The starting design was an antibody Fv modelled against a DUF995 domain-containing protein, with its heavy chain (HC) lying across several target strands and joining the light chain (LC) around an adjoining loop.

Target sequence: MFRFAMMAVLMPAMAGAVDWQWADGPAISAALRDQSLIYDNATQSFFASGRTVYDAGEASWGYWAVRGDQYCSQWPPSDGWDCYDVMVKPGKIRFIGVDGSMTDGMVIE

Starting design: VH: QVQLVQSGAEVKKPGASVKVSCKAFGYTFTDYAIHWVRQAPGQGLEWVGWILADSGATRYAQKFQGRVTMTRDTSISTAYMELSRLRSDDTAVYYCARFPDDPDISALLYWGQGTMVTVSS VL: DIQMTQSPSSVSASVGDRVTIACQASQSVSDKLNWYQQRPGKAPQLLIYKVSSLQSGVPSRFSGSGSGTDFTLTINSLQPEDFATYYCQQMYDYPFTFGGGTKLEIK

Structure prediction before any mutation:
Amino acid sequence: MFRFAMMAVLMPAMAGAVDWQWADGPAISAALRDQSLIYDNATQSFFASGRTVYDAGEASWGYWAVRGDQYCSQWPPSDGWDCYDVMVKPGKIRFIGVDGSMTDGMVIE
Amino acid sequence: QVQLVQSGAEVKKPGASVKVSCKAFGYTFTDYAIHWVRQAPGQGLEWVGWILADSGATRYAQKFQGRVTMTRDTSISTAYMELSRLRSDDTAVYYCARFPDDPDISALLYWGQGTMVTVSS
Amino acid sequence: DIQMTQSPSSVSASVGDRVTIACQASQSVSDKLNWYQQRPGKAPQLLIYKVSSLQSGVPSRFSGSGSGTDFTLTINSLQPEDFATYYCQQMYDYPFTFGGGTKLEIK
């Protein structure tokens, strides 16, 4: 079925490839809860308990929460929370620091 | 290597708008934010905002919200800052700037040469 | 907004002197504190990031210290090229505010 409809639809629709979209609080929770992301040489898992683990050869444990429309994390021994705006597209999550830094993770199936 | 080249000086009347450009060279433009900072003659530095080159997402200092618009054109690696409803106290040198390559460093390392915008009646 | 207060606003010093410049934040900015040097007619240049880390190519006579709300830039053995204006900046939260500047003049 590569399908006659796909050919007719694709020519104009291919110009509208999926772009990054802002995620609100519920969307952030849905994207991260019980999910794992891969970065360059690290992984991070987000547990429903509010725990998170970052593994770049050695595991670092922290906490995560959704506050309003932001993702926030805390990494002991620091007790400060850092918060990020989040953008999503299929299979990818982008964390945007207050300073404009961008960190992209790919969802591990 | 990394270089930010800005558009030339502008002279504007109160109430007009100005659009300053910042063309990037020597790196992958879409990997970084572009920050804008201004400096009135004889005065200090004032952060205006940033734009993410990939998505076009922006953050502005509250005092400029509603008058500043930052955009970019990724096909020519150029960021823009437009300031509307200009007042005489908008007279300043406007700089674009970028962070270092190291993602752990939040500091403005690469600066454009500055664009003088003069607002006078 | 987080206010950054620099003192003094100007200082006159001689070549070879030791100069200290203070920067105080209205709330903690953690270690997100940078220092810039600006010569007349030029864009600012990054000197120090993360309170005390020297940017590549910056002479070792420059040093930074402090934490939280109180920060200091020190220039040991002042050189002729150091006569410029110095700004601190916090990168903790937007708007990323600068101090008012300290103009270092030759005397």

None of these binders was made or assayed; all structures and binding effects are predictions. Numbering runs sequentially along each chain, and residues without an HC or LC label belong to the target.

The loop carrying V98 and D99 sat among aromatic side chains from both antibody chains, with its backbone hydrogen-bonded to HC W50 and HC H35. CDR-H2 covered the nearby nonpolar surface and formed salt bridges with R94 and D85. This design was the first baseline, and each variant was built on and compared with the baseline of the moment.

HC W50→H replaced a tryptophan that hydrogen-bonded to the V98 backbone and lay against V98, D99 and G100. With histidine swapped in, the Fv ended up a far weaker predicted binder. No reliable pose emerged, perhaps because the smaller, more polar ring could not cover the loop as the indole had.

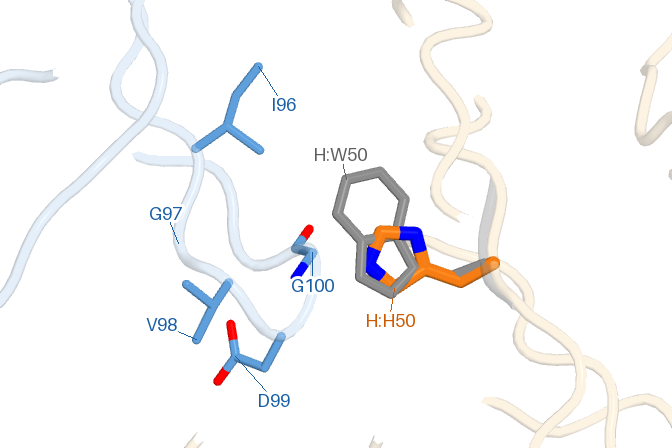
HC W50→H overlaid on the baseline pose near V98, D99 and G100, with the old side chain gray, the new one orange and target residues blue. Each close-up shows one of several predicted models, with close polar atoms joined by dashes; only those that persist from model to model count as bonds in the text.

HC L52→S shortened a leucine resting on I96, G100 and M102, while LC S53→K changed a residue with no steady contact. This variant lost much of its predicted affinity and could not be placed with confidence. Lost nonpolar packing was the likelier cause, although the mutations were not separated.

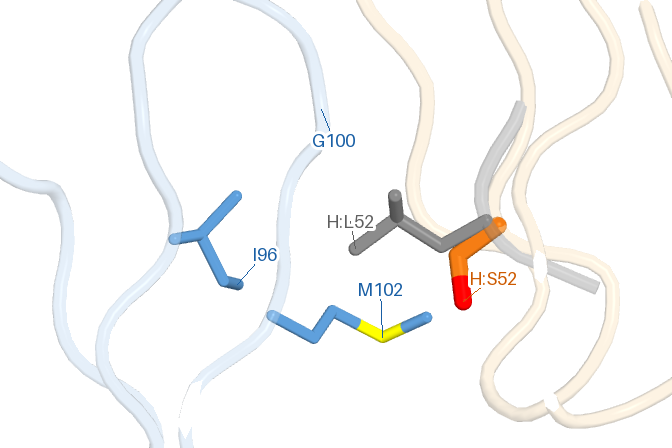
HC L52→S overlaid on the baseline pose beside I96, G100 and M102.

HC W50→R exchanged the loop-covering tryptophan, and HC D54→E lengthened the acid paired with R94. Together they were predicted to be highly detrimental to binding. The pose became uncertain, and this pair alone could not show which mutation was responsible.

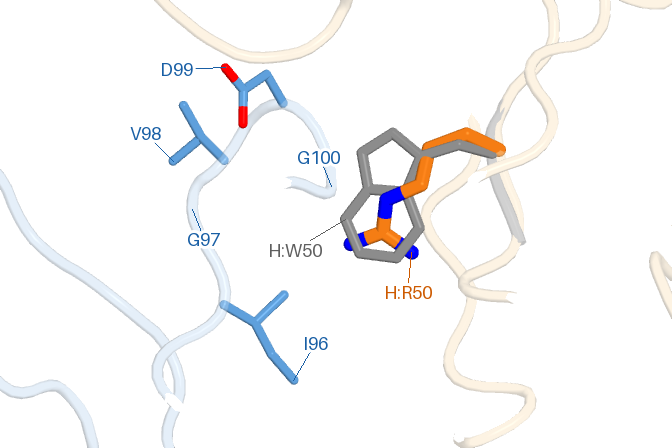
HC W50→R overlaid on the baseline pose along I96 to G100.

HC S55→V altered a serine lying against M87. The sequence containing it bound far more tightly in the model and became the baseline. Valine met the same methionine, and its branched hydrocarbon probably suited that nonpolar neighbor better than a hydroxyl did.

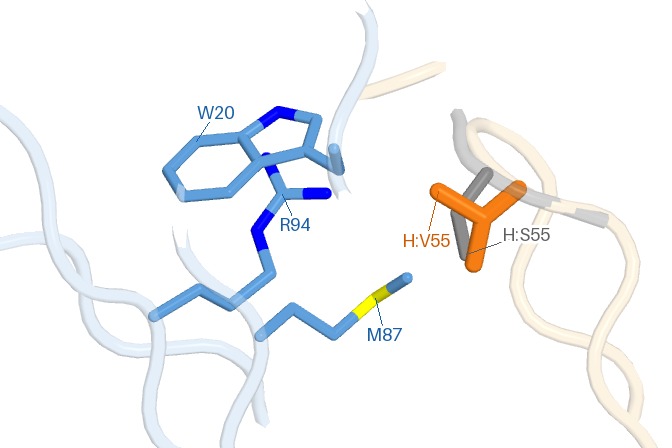
HC S55→V with W20, M87 and R94.

HC S106→D replaced a hydrogen-bond partner of D99, and LC Y92→L a tyrosine that only grazed V98. With both swapped in, the Fv was predicted to be a much weaker binder. It had no well-defined pose. Repulsion between the new carboxylate and D99 was plausible, though the light-chain change may have contributed.

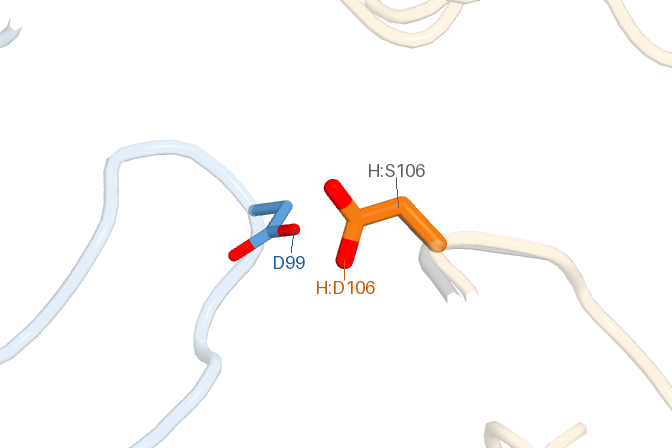
HC S106→D overlaid on the baseline pose beside D99.

HC R59→H changed the arginine that bridged to D85, and LC F96→R a ring that pressed on V98 and D99. The variant's computed affinity fell sharply, and its placement was unresolved. Either losing the salt bridge or burying a charge beside V98 could have been responsible.

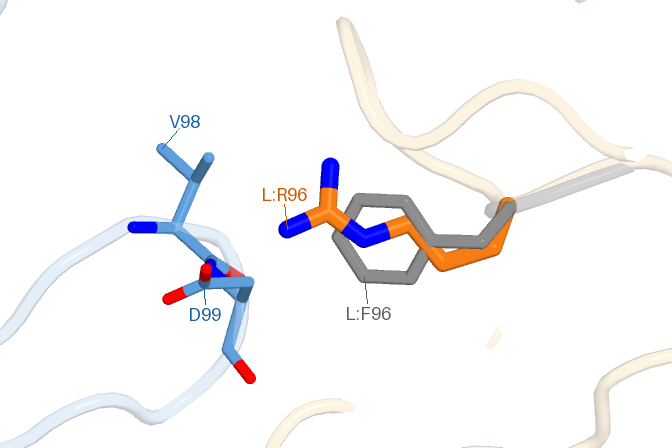
LC F96→R overlaid on the baseline pose beside V98 and D99.

HC W50→R was then tried alone, again removing the indole from the V98 loop. It was predicted to be severely detrimental, with no dependable pose, so the earlier pairing need not have owed its loss to HC D54→E. Like histidine, arginine can donate hydrogen bonds, which suggested that tryptophan's breadth and shape were what mattered.

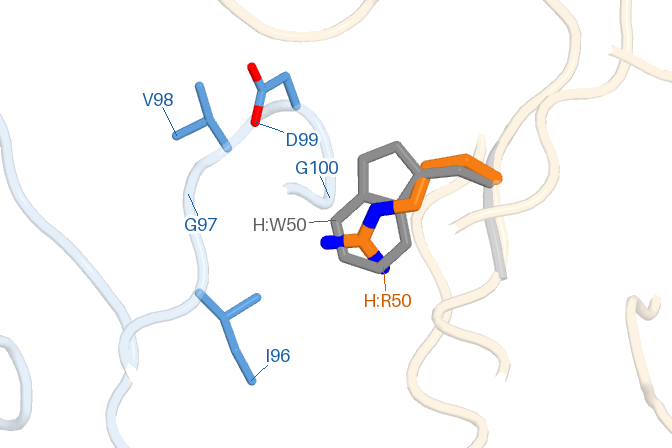
HC W50→R overlaid on the baseline pose near V98, D99 and G100.

HC S106→A deleted the hydroxyl that hydrogen-bonded to D99. The resulting sequence was expected to bind more loosely. Alanine merely brushed D99, so the missing bond was the likely cost.

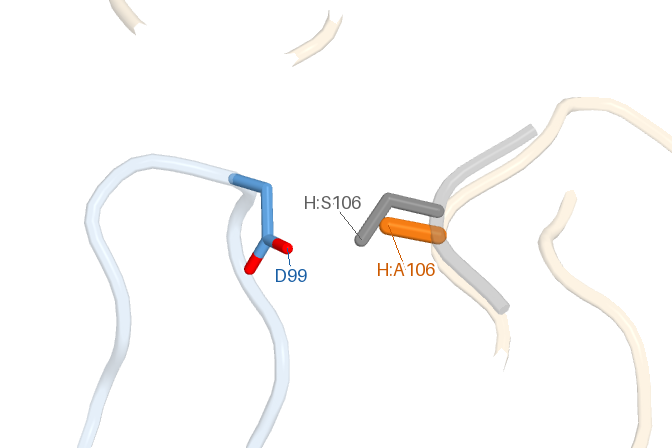
HC S106→A beside D99.

HC V55→S returned serine to the position against M87, while LC F96→L replaced the ring touching V98 and D99. With these swapped in, the Fv ended up a stronger predicted binder, and both passed into the baseline. The serine scarcely reached M87, and the leucine touched only V98. Nearby, HC W50 shifted its packing from V98 to I96, HC H35 settled against D99, and HC A57 met M87. Because this variant differed from the start only by LC F96→L, its advantage over the start belonged to the leucine, whose smaller bulk may have let the loop seat better.

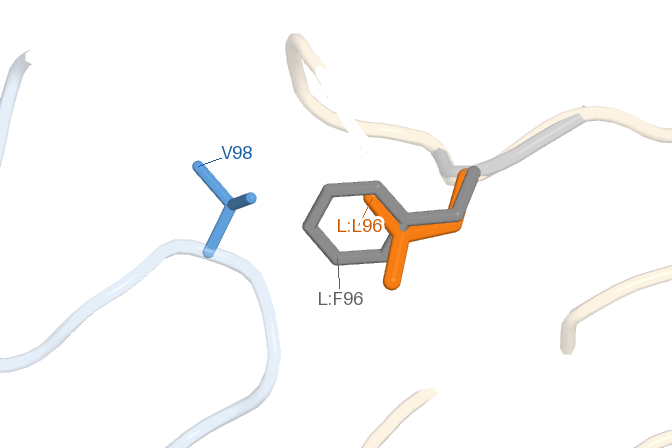
LC F96→L beside V98, with the previous binder overlaid on the new pose.

LC Y94→F took the hydroxyl from a tyrosine that, in this baseline, hydrogen-bonded to D85 and leaned on V98. The variant lost a great deal of modelled affinity. Phenylalanine made no bond to D85 and only skimmed V98, suggesting that the hydroxyl had also held the ring in place.

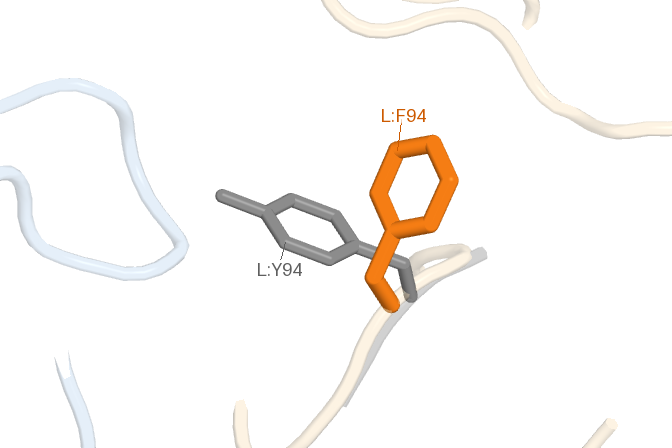
LC Y94→F, with the previous binder overlaid on the new pose and no target residue near enough to draw.

HC D54→G removed the acid paired with R94, and HC F99→M replaced a ring that now spanned D99, G100 and S101. The combination was predicted to be detrimental to binding. Glycine made no lasting contact and methionine reached only D99, although HC S106 gained packing there. The lost salt bridge and the reduced coverage may both have counted.

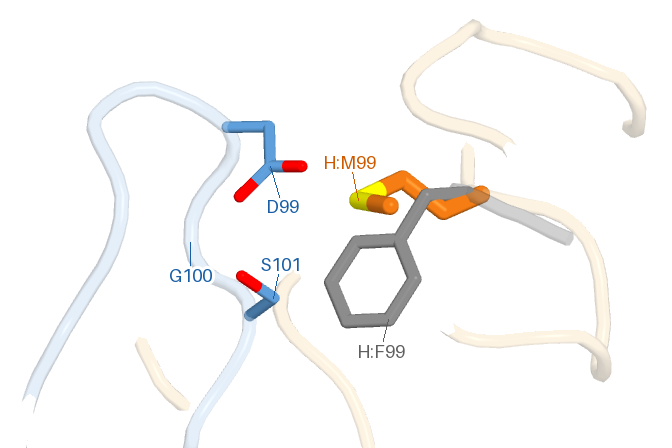
HC F99→M with D99, G100 and S101.

HC D54→K reversed the charge facing R94, and LC K32→H replaced a lysine salt-bridged to D82. This sequence bound far more loosely in the model, with no trustworthy pose. Lysine would probably repel R94, and a mostly neutral histidine would pair poorly with D82, but their shares of the loss were unknown.

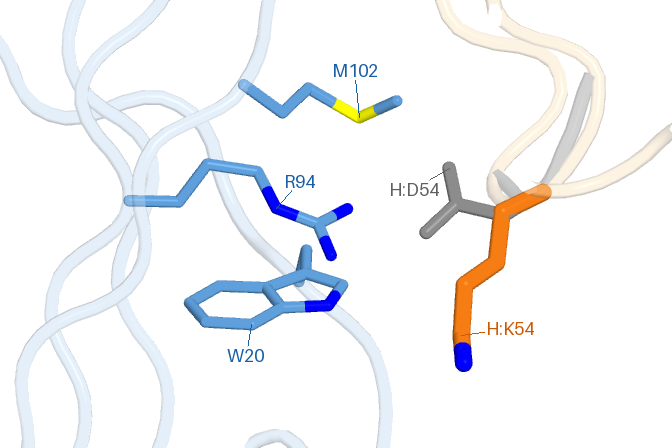
HC D54→K overlaid on the baseline pose near W20, R94 and M102.

HC A57→R enlarged an alanine tucked against W22 and M87, while LC M91→N changed a methionine touching D99. Swapping them in gave a much weaker predicted binder. No firm pose was available to explain this, though crowding by arginine and lost methionine packing were both possible.

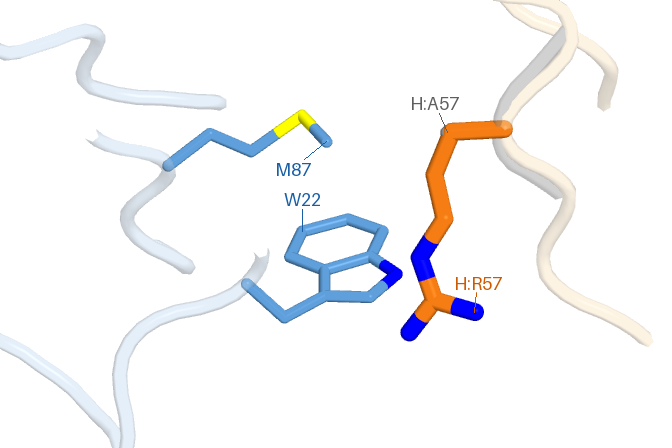
HC A57→R overlaid on the baseline pose beside W22 and M87.

HC R59→W replaced an arginine that lay along W22 and paired with D85. The variant's predicted affinity dropped steeply, and its position on the target was uncertain. A rigid, neutral indole presumably could not stand in for the flexible cation, a reading consistent with the earlier variant carrying histidine here.

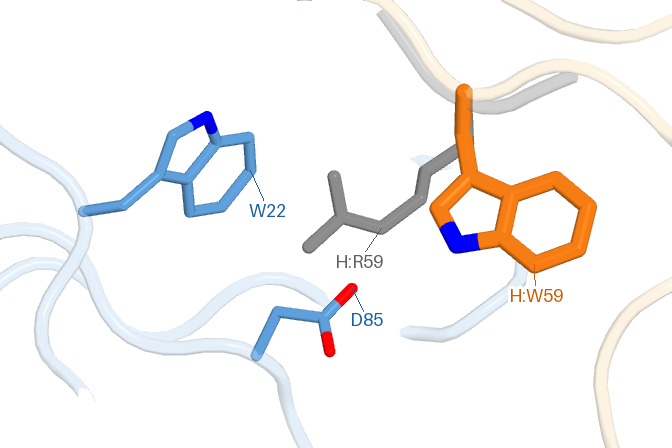
HC R59→W overlaid on the baseline pose beside W22 and D85.

HC S55→V changed the serine at the edge of M87, and HC F99→I the ring across D99, G100 and S101. Applied together, they were predicted to benefit binding, and both were kept. Valine fitted against W20 and M87, while isoleucine retained D99 and S101. Valine's earlier gain made it a plausible source of this one, but the effect of isoleucine was not isolated.

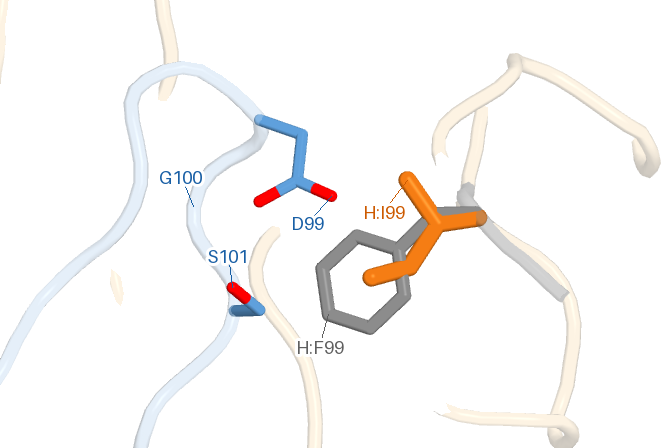
HC F99→I with D99, G100 and S101.

That variant was the best overall. It carried HC S55→V, HC F99→I and LC F96→L, had a confidently modelled interface, and was predicted to bind far better than the start.

Final design: VH: QVQLVQSGAEVKKPGASVKVSCKAFGYTFTDYAIHWVRQAPGQGLEWVGWILADVGATRYAQKFQGRVTMTRDTSISTAYMELSRLRSDDTAVYYCARIPDDPDISALLYWGQGTMVTVSS VL: DIQMTQSPSSVSASVGDRVTIACQASQSVSDKLNWYQQRPGKAPQLLIYKVSSLQSGVPSRFSGSGSGTDFTLTINSLQPEDFATYYCQQMYDYPLTFGGGTKLEIK

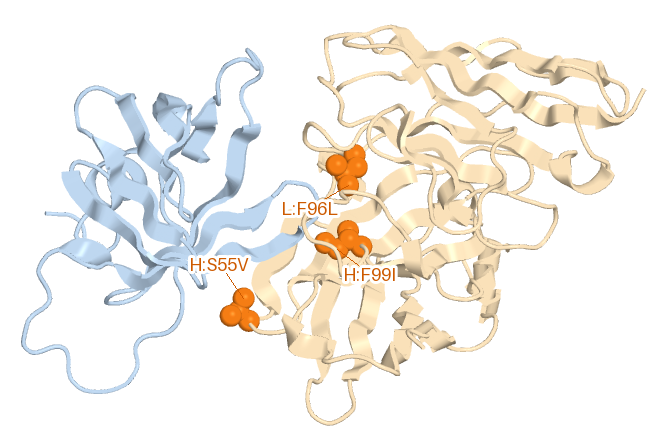
The final complex, with the target pale blue, the binder pale orange and the side chains that differ from the start as orange spheres.

Against this target, the predictions favored a close fit around V98 and D99: tryptophan at HC 50, a serine hydroxyl at HC 106, and leucine over phenylalanine at LC 96, with isoleucine accommodated at HC 99. Over the surface formed by W20, W22, M87, I96 and M102, they favored modest nonpolar side chains, most clearly valine at HC 55, alongside leucine at HC 52 and alanine at HC 57.

Around that packing, the favored designs met D85 with both HC R59 and the hydroxyl of LC Y94. They also paired R94 with HC D54 and D82 with LC K32, although those positions were changed only in double mutants. The predictions argued against replacing the tryptophan or stripping the polar partners from D85 and D99, and, less directly, against bringing like charges together or putting arginine into snug nonpolar sites.